Biochemist: What is the target, and where is its site?

Structural biologist: It is a nucleotidyltransferase domain-containing protein from Aliarcobacter butzleri, possibly just one domain of it. The site is an exposed strand edge and its neighbouring helices, with charged side chains around hydrophobic patches. Every structure and binding effect we discuss is computed, not measured.

Biochemist: The target sequence is MNPTIDTLIKNIQLFQLFTEVYLFGSVVQNKEFPNDIDLLLVYDKYSSEIQSEKDYIYSFLKKILNLHVDLTILSQEELLETKLLVKIGNFERLK

The starting design, a 91-residue minibinder, is NLSEEEIDRIVERFVKRRAKELSEEEQEEIIRILKEMVSAESIEEIVEKLRELQRVAGKSRFGRRLMRNTNLSPDPEVMAERLRKKLILLQ

Predicted complex (target, then binder):
């Protein structure tokens, strides 16, 4: 198992405000030395806690993975409108 | 590397496509702000542009989504690269 994926799964409670979580980018494309961690976080109902939770997730993951983390946060409606999963193509669903 | 002309088209297409609920004047101001952010050479410049963006669009769904998805970096070149990638992904 990819160590990055294993670490994210072991810490899945980190994403409690989000109903769907996807990993994409260089980590999924099987690069041995990924530059960034690209995560798509999807929520159902917006809450004011989303912005502070984003900051916490970024800090936590940067600390434990020692990689830059690029978070994309969309509602379920925005995910459908943008067709983002079609555009990124290669992803791993974590939650 | 994308040319300045390609970057301009990406920004314009993104705003025209996703900020339709905003007035044309507001859309034009957001386009200017994003073009300046993508070409910013300092973190201070990026922070100032985010304040301008908050002022123009902070109450709209478009602006909140955009700011929610703008990830700061201490390196302005990394910040600009991430912003360009995000605009392409979200258009």
């Amino acid at each position: 198992m990819n160590p990055t994926i294993d670490t994210l799964i072991k810490n899945i409670q980190l994403f409690q405000l989000f109903t769907e979580v996807y990993l994409f980018g260089s980590v999924v494309q099987n690069k041995e030395f990924p530059n960034d961690i690209d995560l798509l976080l999807v929520y159902d109902k917006y809450s004011s806690e989303i912005q502070s939770e984003k900051d916490y997730i970024y800090s936590f993951l940067k600390k434990i993975l020692n990689l830059h983390v690029d978070l994309t946060i969309l509602s379920q409606e925005e995910l459908l409108e943008t067709k983002l999963l079609v555009k990124i193509g290669n992803f791993e669903r974590l939650k | 590397n994308l040319s300045e002309e390609e970057i301009d088209r990406i920004v314009e297409r993104f705003v025209k496509r996703r900020a339709k609920e905003l007035s044309e004047e507001e859309q034009e101001e957001i386009i200017r702000i994003l073009k300046e952010m993508v070409s910013a050479e300092s973190i201070e410049e990026i922070v100032e542009k985010l304040r301008e963006l908050q002022r123009v669009a902070g109450k709209s769904r478009f602006g909140r989504r955009l700011m929610r998805n703008t990830n700061l970096s201490p390196d302005p070149e990394v910040m600009a690269e991430r912003l360009r990638k995000k605009l392409i992904l979200l258009q």

How do they meet?

Structural biologist: Mainly through the binder's fourth and fifth helices and the loop between them, which lie along the target strand from Asp70 to Leu74.

Biochemist: The first candidate has arginine in place of the binder's Glu4. Is that a gain or a loss for binding?

Structural biologist: A predicted gain, so it is carried forward. Neither residue, in the first helix, keeps contact with the target. Elsewhere, binder Arg61 and Lys85 gain salt bridges to target Glu81 and Asp36, and binder Leu89 meets Thr72, while binder Arg65 loses its bridge to Glu78. A more positive binder may suit this acidic site, but any effect is indirect.

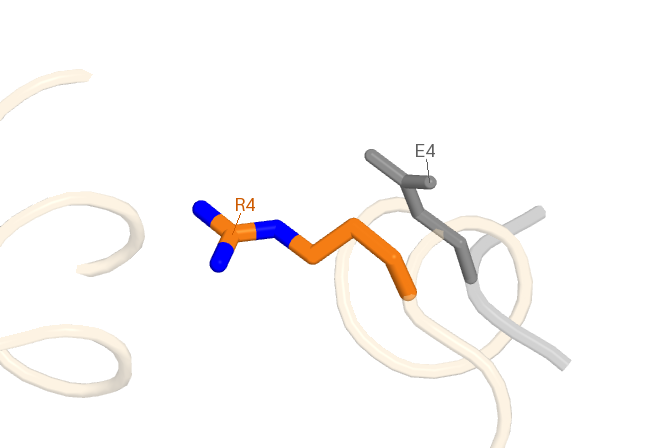
Arginine in place of Glu4, with the old side chain gray and the new one orange; target residues, blue in these close-ups, are too distant to appear. In every panel, a dashed line is a polar contact in that particular model; the text goes by what most predictions agree on, which may be fewer bonds.

Biochemist: In what direction would methionine in place of Arg82, in the fifth helix, move binding?

Structural biologist: Predicted binding stays put, so we keep arginine. A hydrogen bond to the target's Tyr58 gives way to packing against its His68, apparently an even trade.

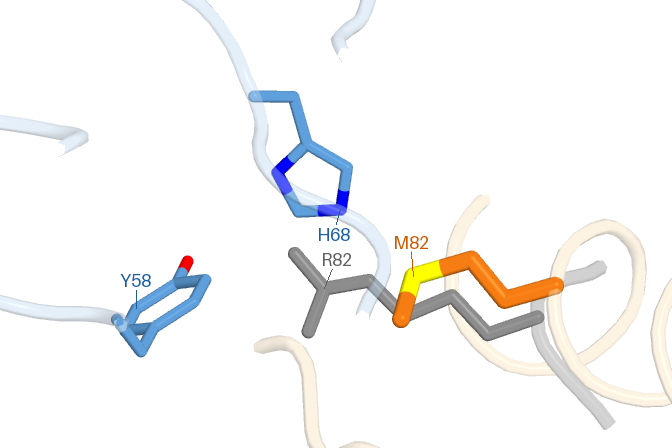
Methionine in place of Arg82, with target Tyr58 and His68.

Biochemist: Is complex formation favoured or disfavoured by phenylalanine in place of Arg65, in the fourth helix?

Structural biologist: Favoured, in the prediction, and this candidate becomes the best design so far. Both side chains rest against the target's Leu74 and Glu78, though the salt bridge to Glu81 goes. The backbone of binder Thr70 gains a hydrogen bond to target Lys54, and binder Leu89 leaves Thr72. An uncharged residue may sit more comfortably against the hydrophobic Leu74.

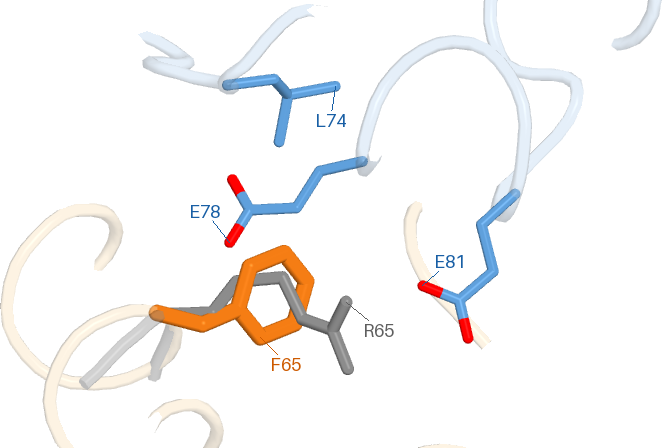
Phenylalanine in place of Arg65, with target Leu74, Glu78 and Glu81.

Biochemist: Is lysine in place of Arg18, in the first helix, a gain or a loss?

Structural biologist: A predicted loss. Arginine lies against the target's Thr82, despite the like charge of nearby Lys87. Lysine keeps the charge but only grazes Thr82, perhaps retaining a cost without the compensation. Binder Asn71 also loses its hydrogen bond to target Lys54.

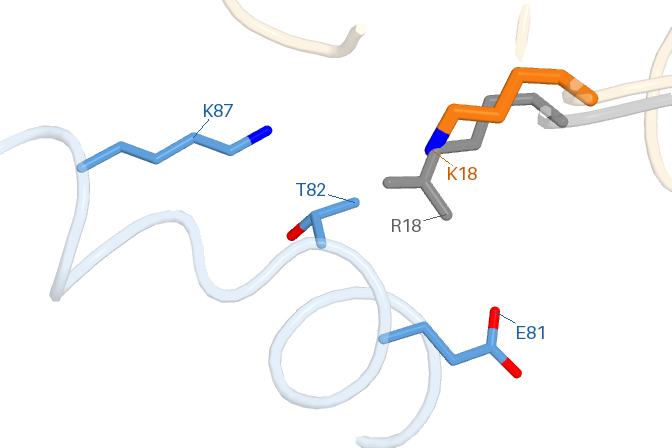
Lysine in place of Arg18, with target Glu81, Thr82 and Lys87.

Biochemist: Which way does binding go with serine in place of Asn69, in the fourth helix?

Structural biologist: Downward, by the prediction. Like asparagine, serine touches the target's Thr72 and hydrogen-bonds to the Ile73 backbone. Around it, though some contacts form, binder Arg68 loses its bond to that backbone, Asn71 its bond to Lys54, and Leu89 its contact with Phe24. The shorter side chain may seat the binder differently.

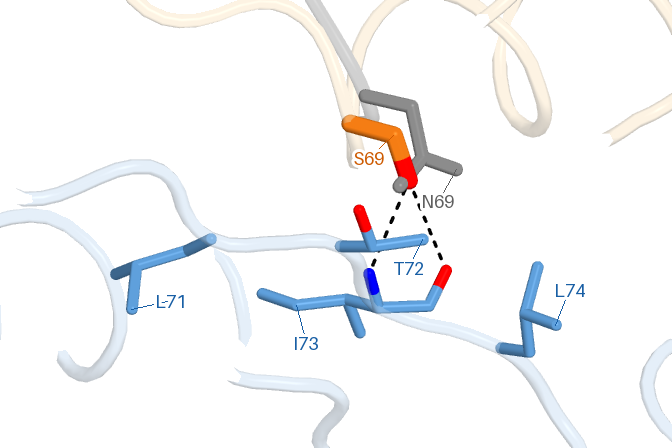
Serine in place of Asn69, with target Leu71, Thr72, Ile73 and Leu74.

Biochemist: Does isoleucine in place of the binder's Leu72 favour or disfavour the complex?

Structural biologist: Neither, as modelled, and leucine stays. This loop position has no lasting contact with the target in either form.

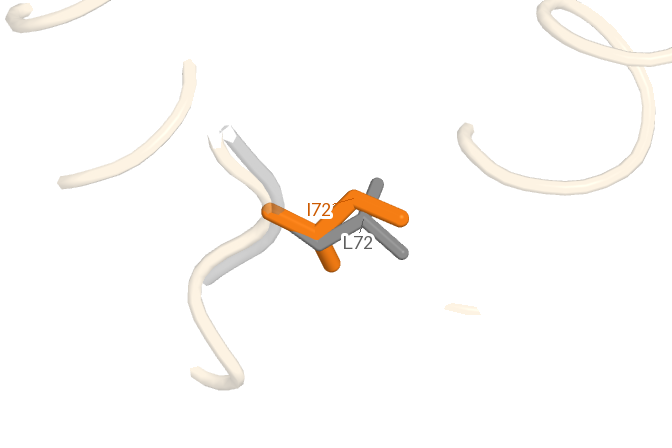
Isoleucine in place of Leu72, with no target residue close enough to draw.

Biochemist: And isoleucine in place of Leu89, in the fifth helix: gain or loss?

Structural biologist: A predicted wash, so it is not adopted. Leucine reaches the target's Phe24 and Leu84, while isoleucine reaches only Leu84. The Phe24 contact seems dispensable by itself.

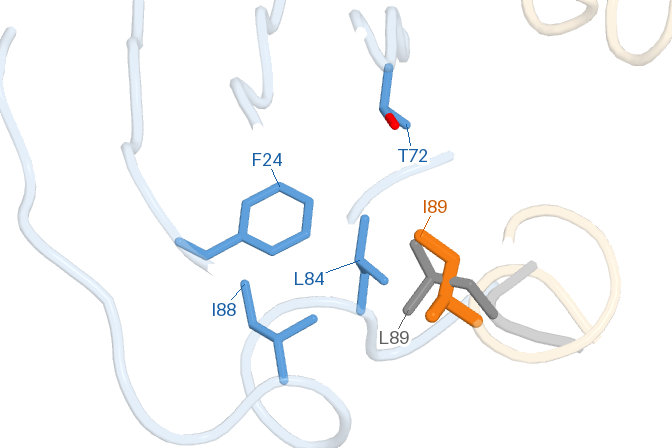
Isoleucine in place of Leu89, with target Phe24, Thr72, Leu84 and Ile88.

Biochemist: In what direction does serine in place of Phe65 move binding?

Structural biologist: No clear direction is predicted, and phenylalanine stays. Serine trades packing against the target's Leu74 and Glu78 for a hydrogen bond to Glu78, while binder Arg68 loses contacts with Tyr43, Ile73 and Glu78. So the ring looks optional, and the earlier gain may owe more to removing arginine.

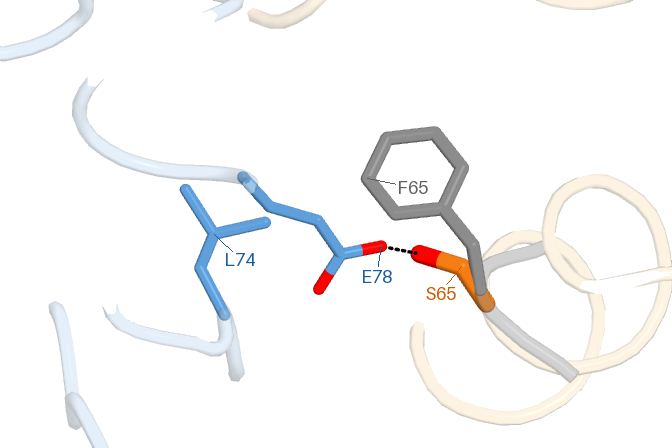
Serine in place of Phe65, with target Leu74 and Glu78.

Biochemist: Is the complex favoured or disfavoured by phenylalanine in place of Asn69?

Structural biologist: Strongly disfavoured, in the prediction. The ring still touches the target's Thr72 but cannot hydrogen-bond to the Ile73 backbone. Binder Arg68 and Asn71 lose their bonds to Lys54, and new contacts elsewhere do not compensate. A bulky nonpolar group probably fits poorly against the polar strand edge.

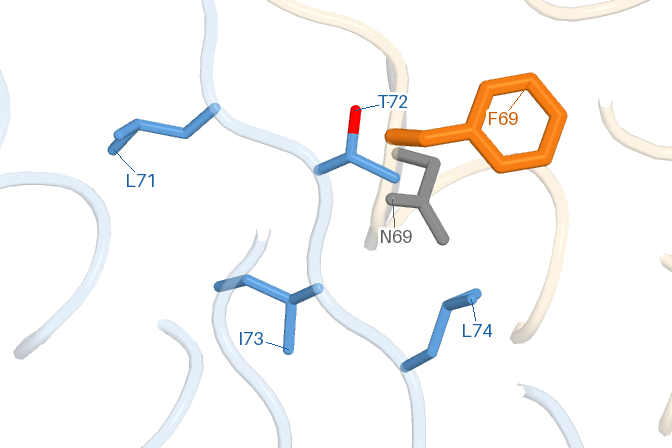
Phenylalanine in place of Asn69, with target Leu71, Thr72, Ile73 and Leu74.

Biochemist: Would you call glutamine in place of Arg18 a gain or a loss?

Structural biologist: Neither, as computed, so arginine remains. Like lysine, glutamine only skims the target's Thr82, and binder Asn71 again loses Lys54. But glutamine is neutral, so relief from repulsion by target Lys87 may offset the lost packing.

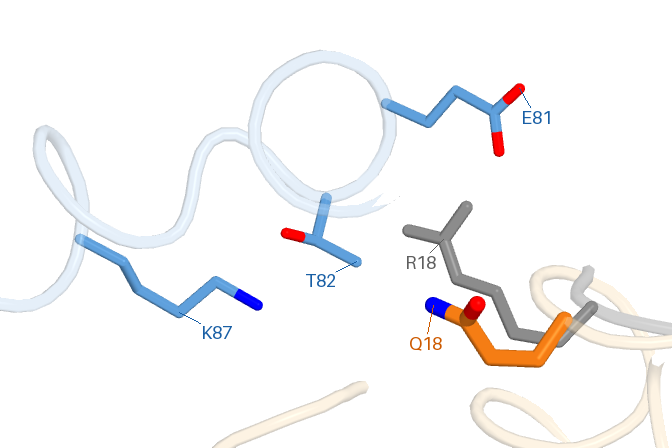
Glutamine in place of Arg18, with target Glu81, Thr82 and Lys87.

Biochemist: Where does tryptophan in place of Arg68, in the fourth helix, take binding?

Structural biologist: Predicted binding holds level, and we keep arginine. Its side chain hydrogen-bonds to the target's Tyr43 and Ile73 backbone and forms a salt bridge with Glu78. Tryptophan gives up those bonds, spreads across Tyr43, Tyr46, Ile50, Gln51, Lys54 and Ile73, and hydrogen-bonds to Gln51. Broader packing seems merely to repay the lost polar contacts.

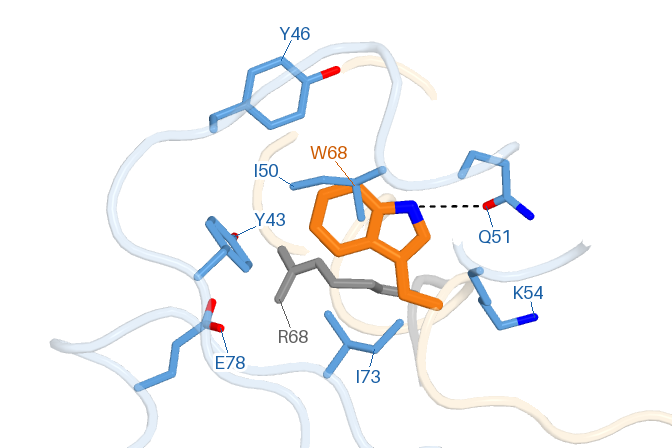
Tryptophan in place of Arg68, with target Tyr43, Tyr46, Ile50, Gln51, Lys54, Ile73 and Glu78.

Biochemist: Does threonine in place of Asn69 favour or disfavour the complex?

Structural biologist: The prediction is that it disfavours it. Threonine only brushes the target strand and loses the bond to the Ile73 backbone. As with serine and phenylalanine, binder Asn71 loses Lys54 and Leu89 loses Phe24. Asparagine's length and amide together seem to suit this spot.

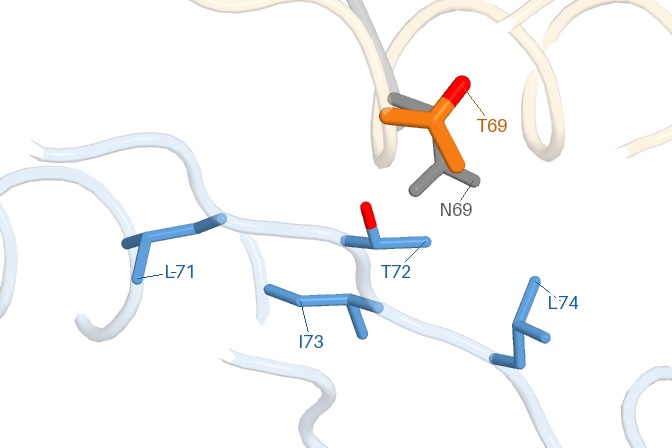
Threonine in place of Asn69, with target Leu71, Thr72, Ile73 and Leu74.

Biochemist: Is arginine in place of Lys86, in the fifth helix, a gain or a loss?

Structural biologist: A large predicted loss. Both form a salt bridge with the target's Asp70 and hydrogen-bond to Thr72 and the Leu71 backbone. Binder Leu89 leaves Phe24 and Leu90 meets Leu74, but these contacts hardly explain such a drop. Perhaps lysine's compact tip fits where arginine's broad one strains.

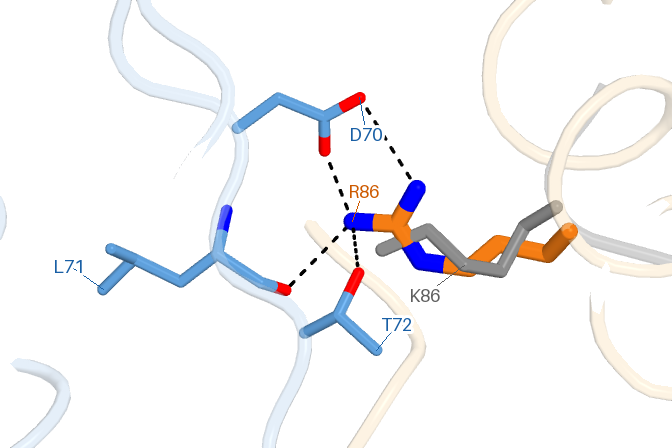
Arginine in place of Lys86, with target Asp70, Leu71 and Thr72.

Biochemist: Which way would methionine in place of Leu90, in the same helix, move binding?

Structural biologist: Sharply downward, as modelled. Methionine keeps the contact with the target's Leu84 and adds a backbone hydrogen bond to Lys87. Binder Leu89 shifts from Phe24 toward Lys87 and Ile88, and binder Phe65 leaves Glu78. Leucine's branched shape may seat the helix better, though the size of the drop is unexplained.

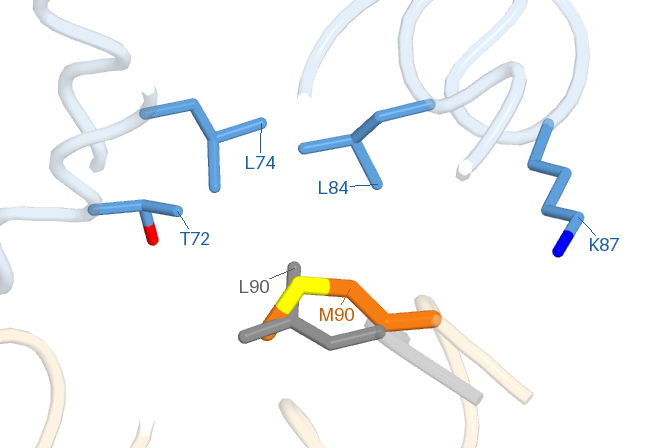
Methionine in place of Leu90, with target Thr72, Leu74, Leu84 and Lys87.

Biochemist: Is the complex favoured or disfavoured by asparagine in place of Arg82?

Structural biologist: It is predicted to be unaffected, so arginine stays. Here both residues only graze the target's His68. Arginine's partners vary between models, which suggests a peripheral role.

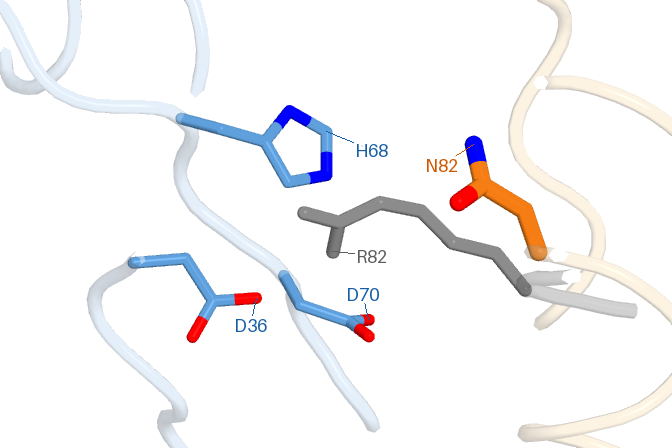
Asparagine in place of Arg82, with target Asp36, His68 and Asp70.

Biochemist: Gain or loss for methionine in place of Arg68?

Structural biologist: A wash, by the prediction, and it is not kept. Methionine drops arginine's side-chain bonds but nestles against the target's Tyr46, Ile50, Gln51 and Ile73, retaining the backbone bond to Lys54. As with tryptophan, packing apparently substitutes for polar contacts.

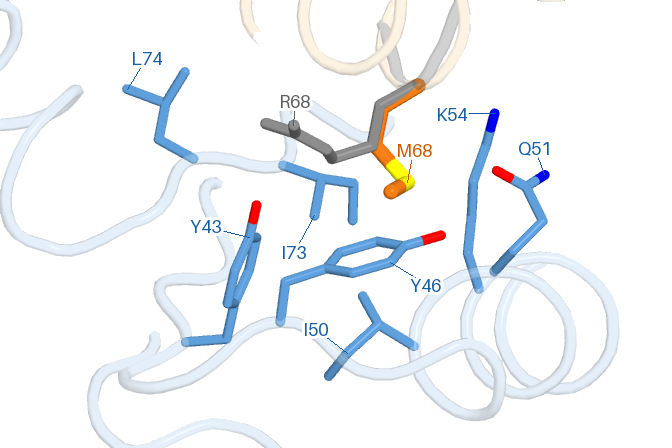
Methionine in place of Arg68, with target Tyr43, Tyr46, Ile50, Gln51, Lys54, Ile73 and Leu74.

Biochemist: In what direction does phenylalanine in place of Leu89 move binding?

Structural biologist: The computed direction is downward. It still contacts the target's Phe24 and Leu84 and adds a backbone bond to Lys87, while binder Asn71 loses Lys54. The contacts give no clear cause, but since isoleucine is tolerated, the ring may be too bulky.

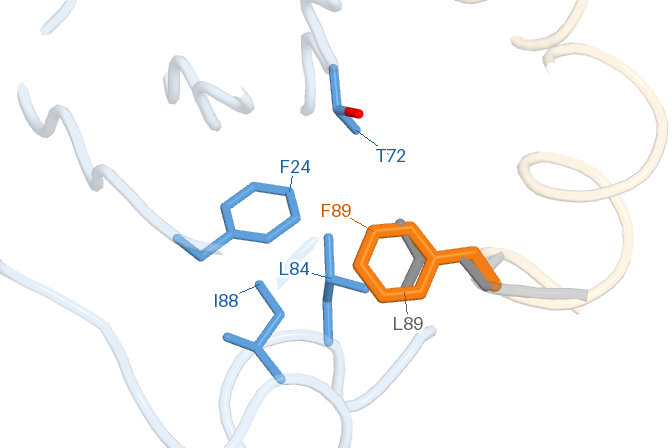
Phenylalanine in place of Leu89, with target Phe24, Thr72, Leu84 and Ile88.

Biochemist: Does leucine in place of Gln91, at the binder's C terminus, favour or disfavour the complex?

Structural biologist: It is predicted to favour it, and joins Arg4 and Phe65 in the best design so far. Both residues hydrogen-bond to the target's Lys87 through their backbone, so the contacts do not explain the gain.

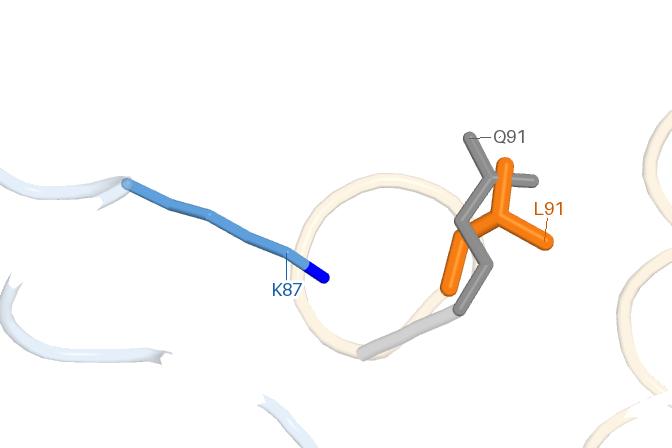
Leucine in place of Gln91, with target Lys87.

Biochemist: Is arginine in place of the binder's Lys49, in the third helix, a gain or a loss?

Structural biologist: Neither is predicted, and lysine stays. The charge is conserved, and neither side chain engages the target consistently.

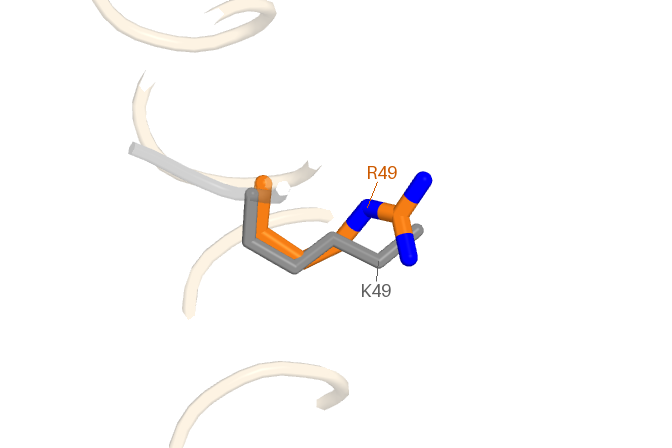
Arginine in place of Lys49, with no target residue close enough to draw.

Biochemist: Which design is best overall?

Structural biologist: The one carrying Arg4, Phe65 and Leu91. It is predicted to bind far better than the start, with a confidently modelled interface.

Its sequence is NLSREEIDRIVERFVKRRAKELSEEEQEEIIRILKEMVSAESIEEIVEKLRELQRVAGKSRFGRFLMRNTNLSPDPEVMAERLRKKLILLL

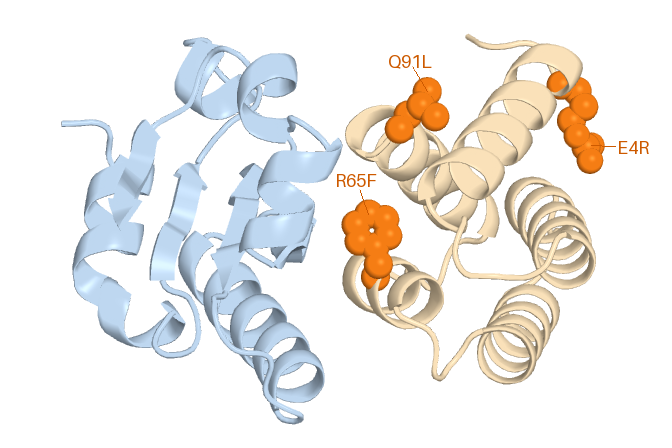
The final complex, with the target pale blue, the binder pale orange and side chains that differ from the start as orange spheres.

Biochemist: So what does this target want from a binder?

Structural biologist: The predictions favour precise polar partners for its strand edge: binder Asn69 at the Ile73 backbone, and Lys86 at Asp70, Leu71 and Thr72, with Asn71 bonding alongside. Beside the target's Leu84, they favour leucine at binder position 90 and leucine or isoleucine at 89. Position 65 does well uncharged, 68 accepts arginine or a sizeable hydrophobic residue, and 82 is tolerant. Arg4 and Leu91 are favoured for less evident reasons.

They argue against serine, threonine and especially phenylalanine at 69, lysine at 18, arginine at 86, phenylalanine at 89 and methionine at 90. At the heart of this site, shape appears to matter even when charge or hydrophobicity is preserved.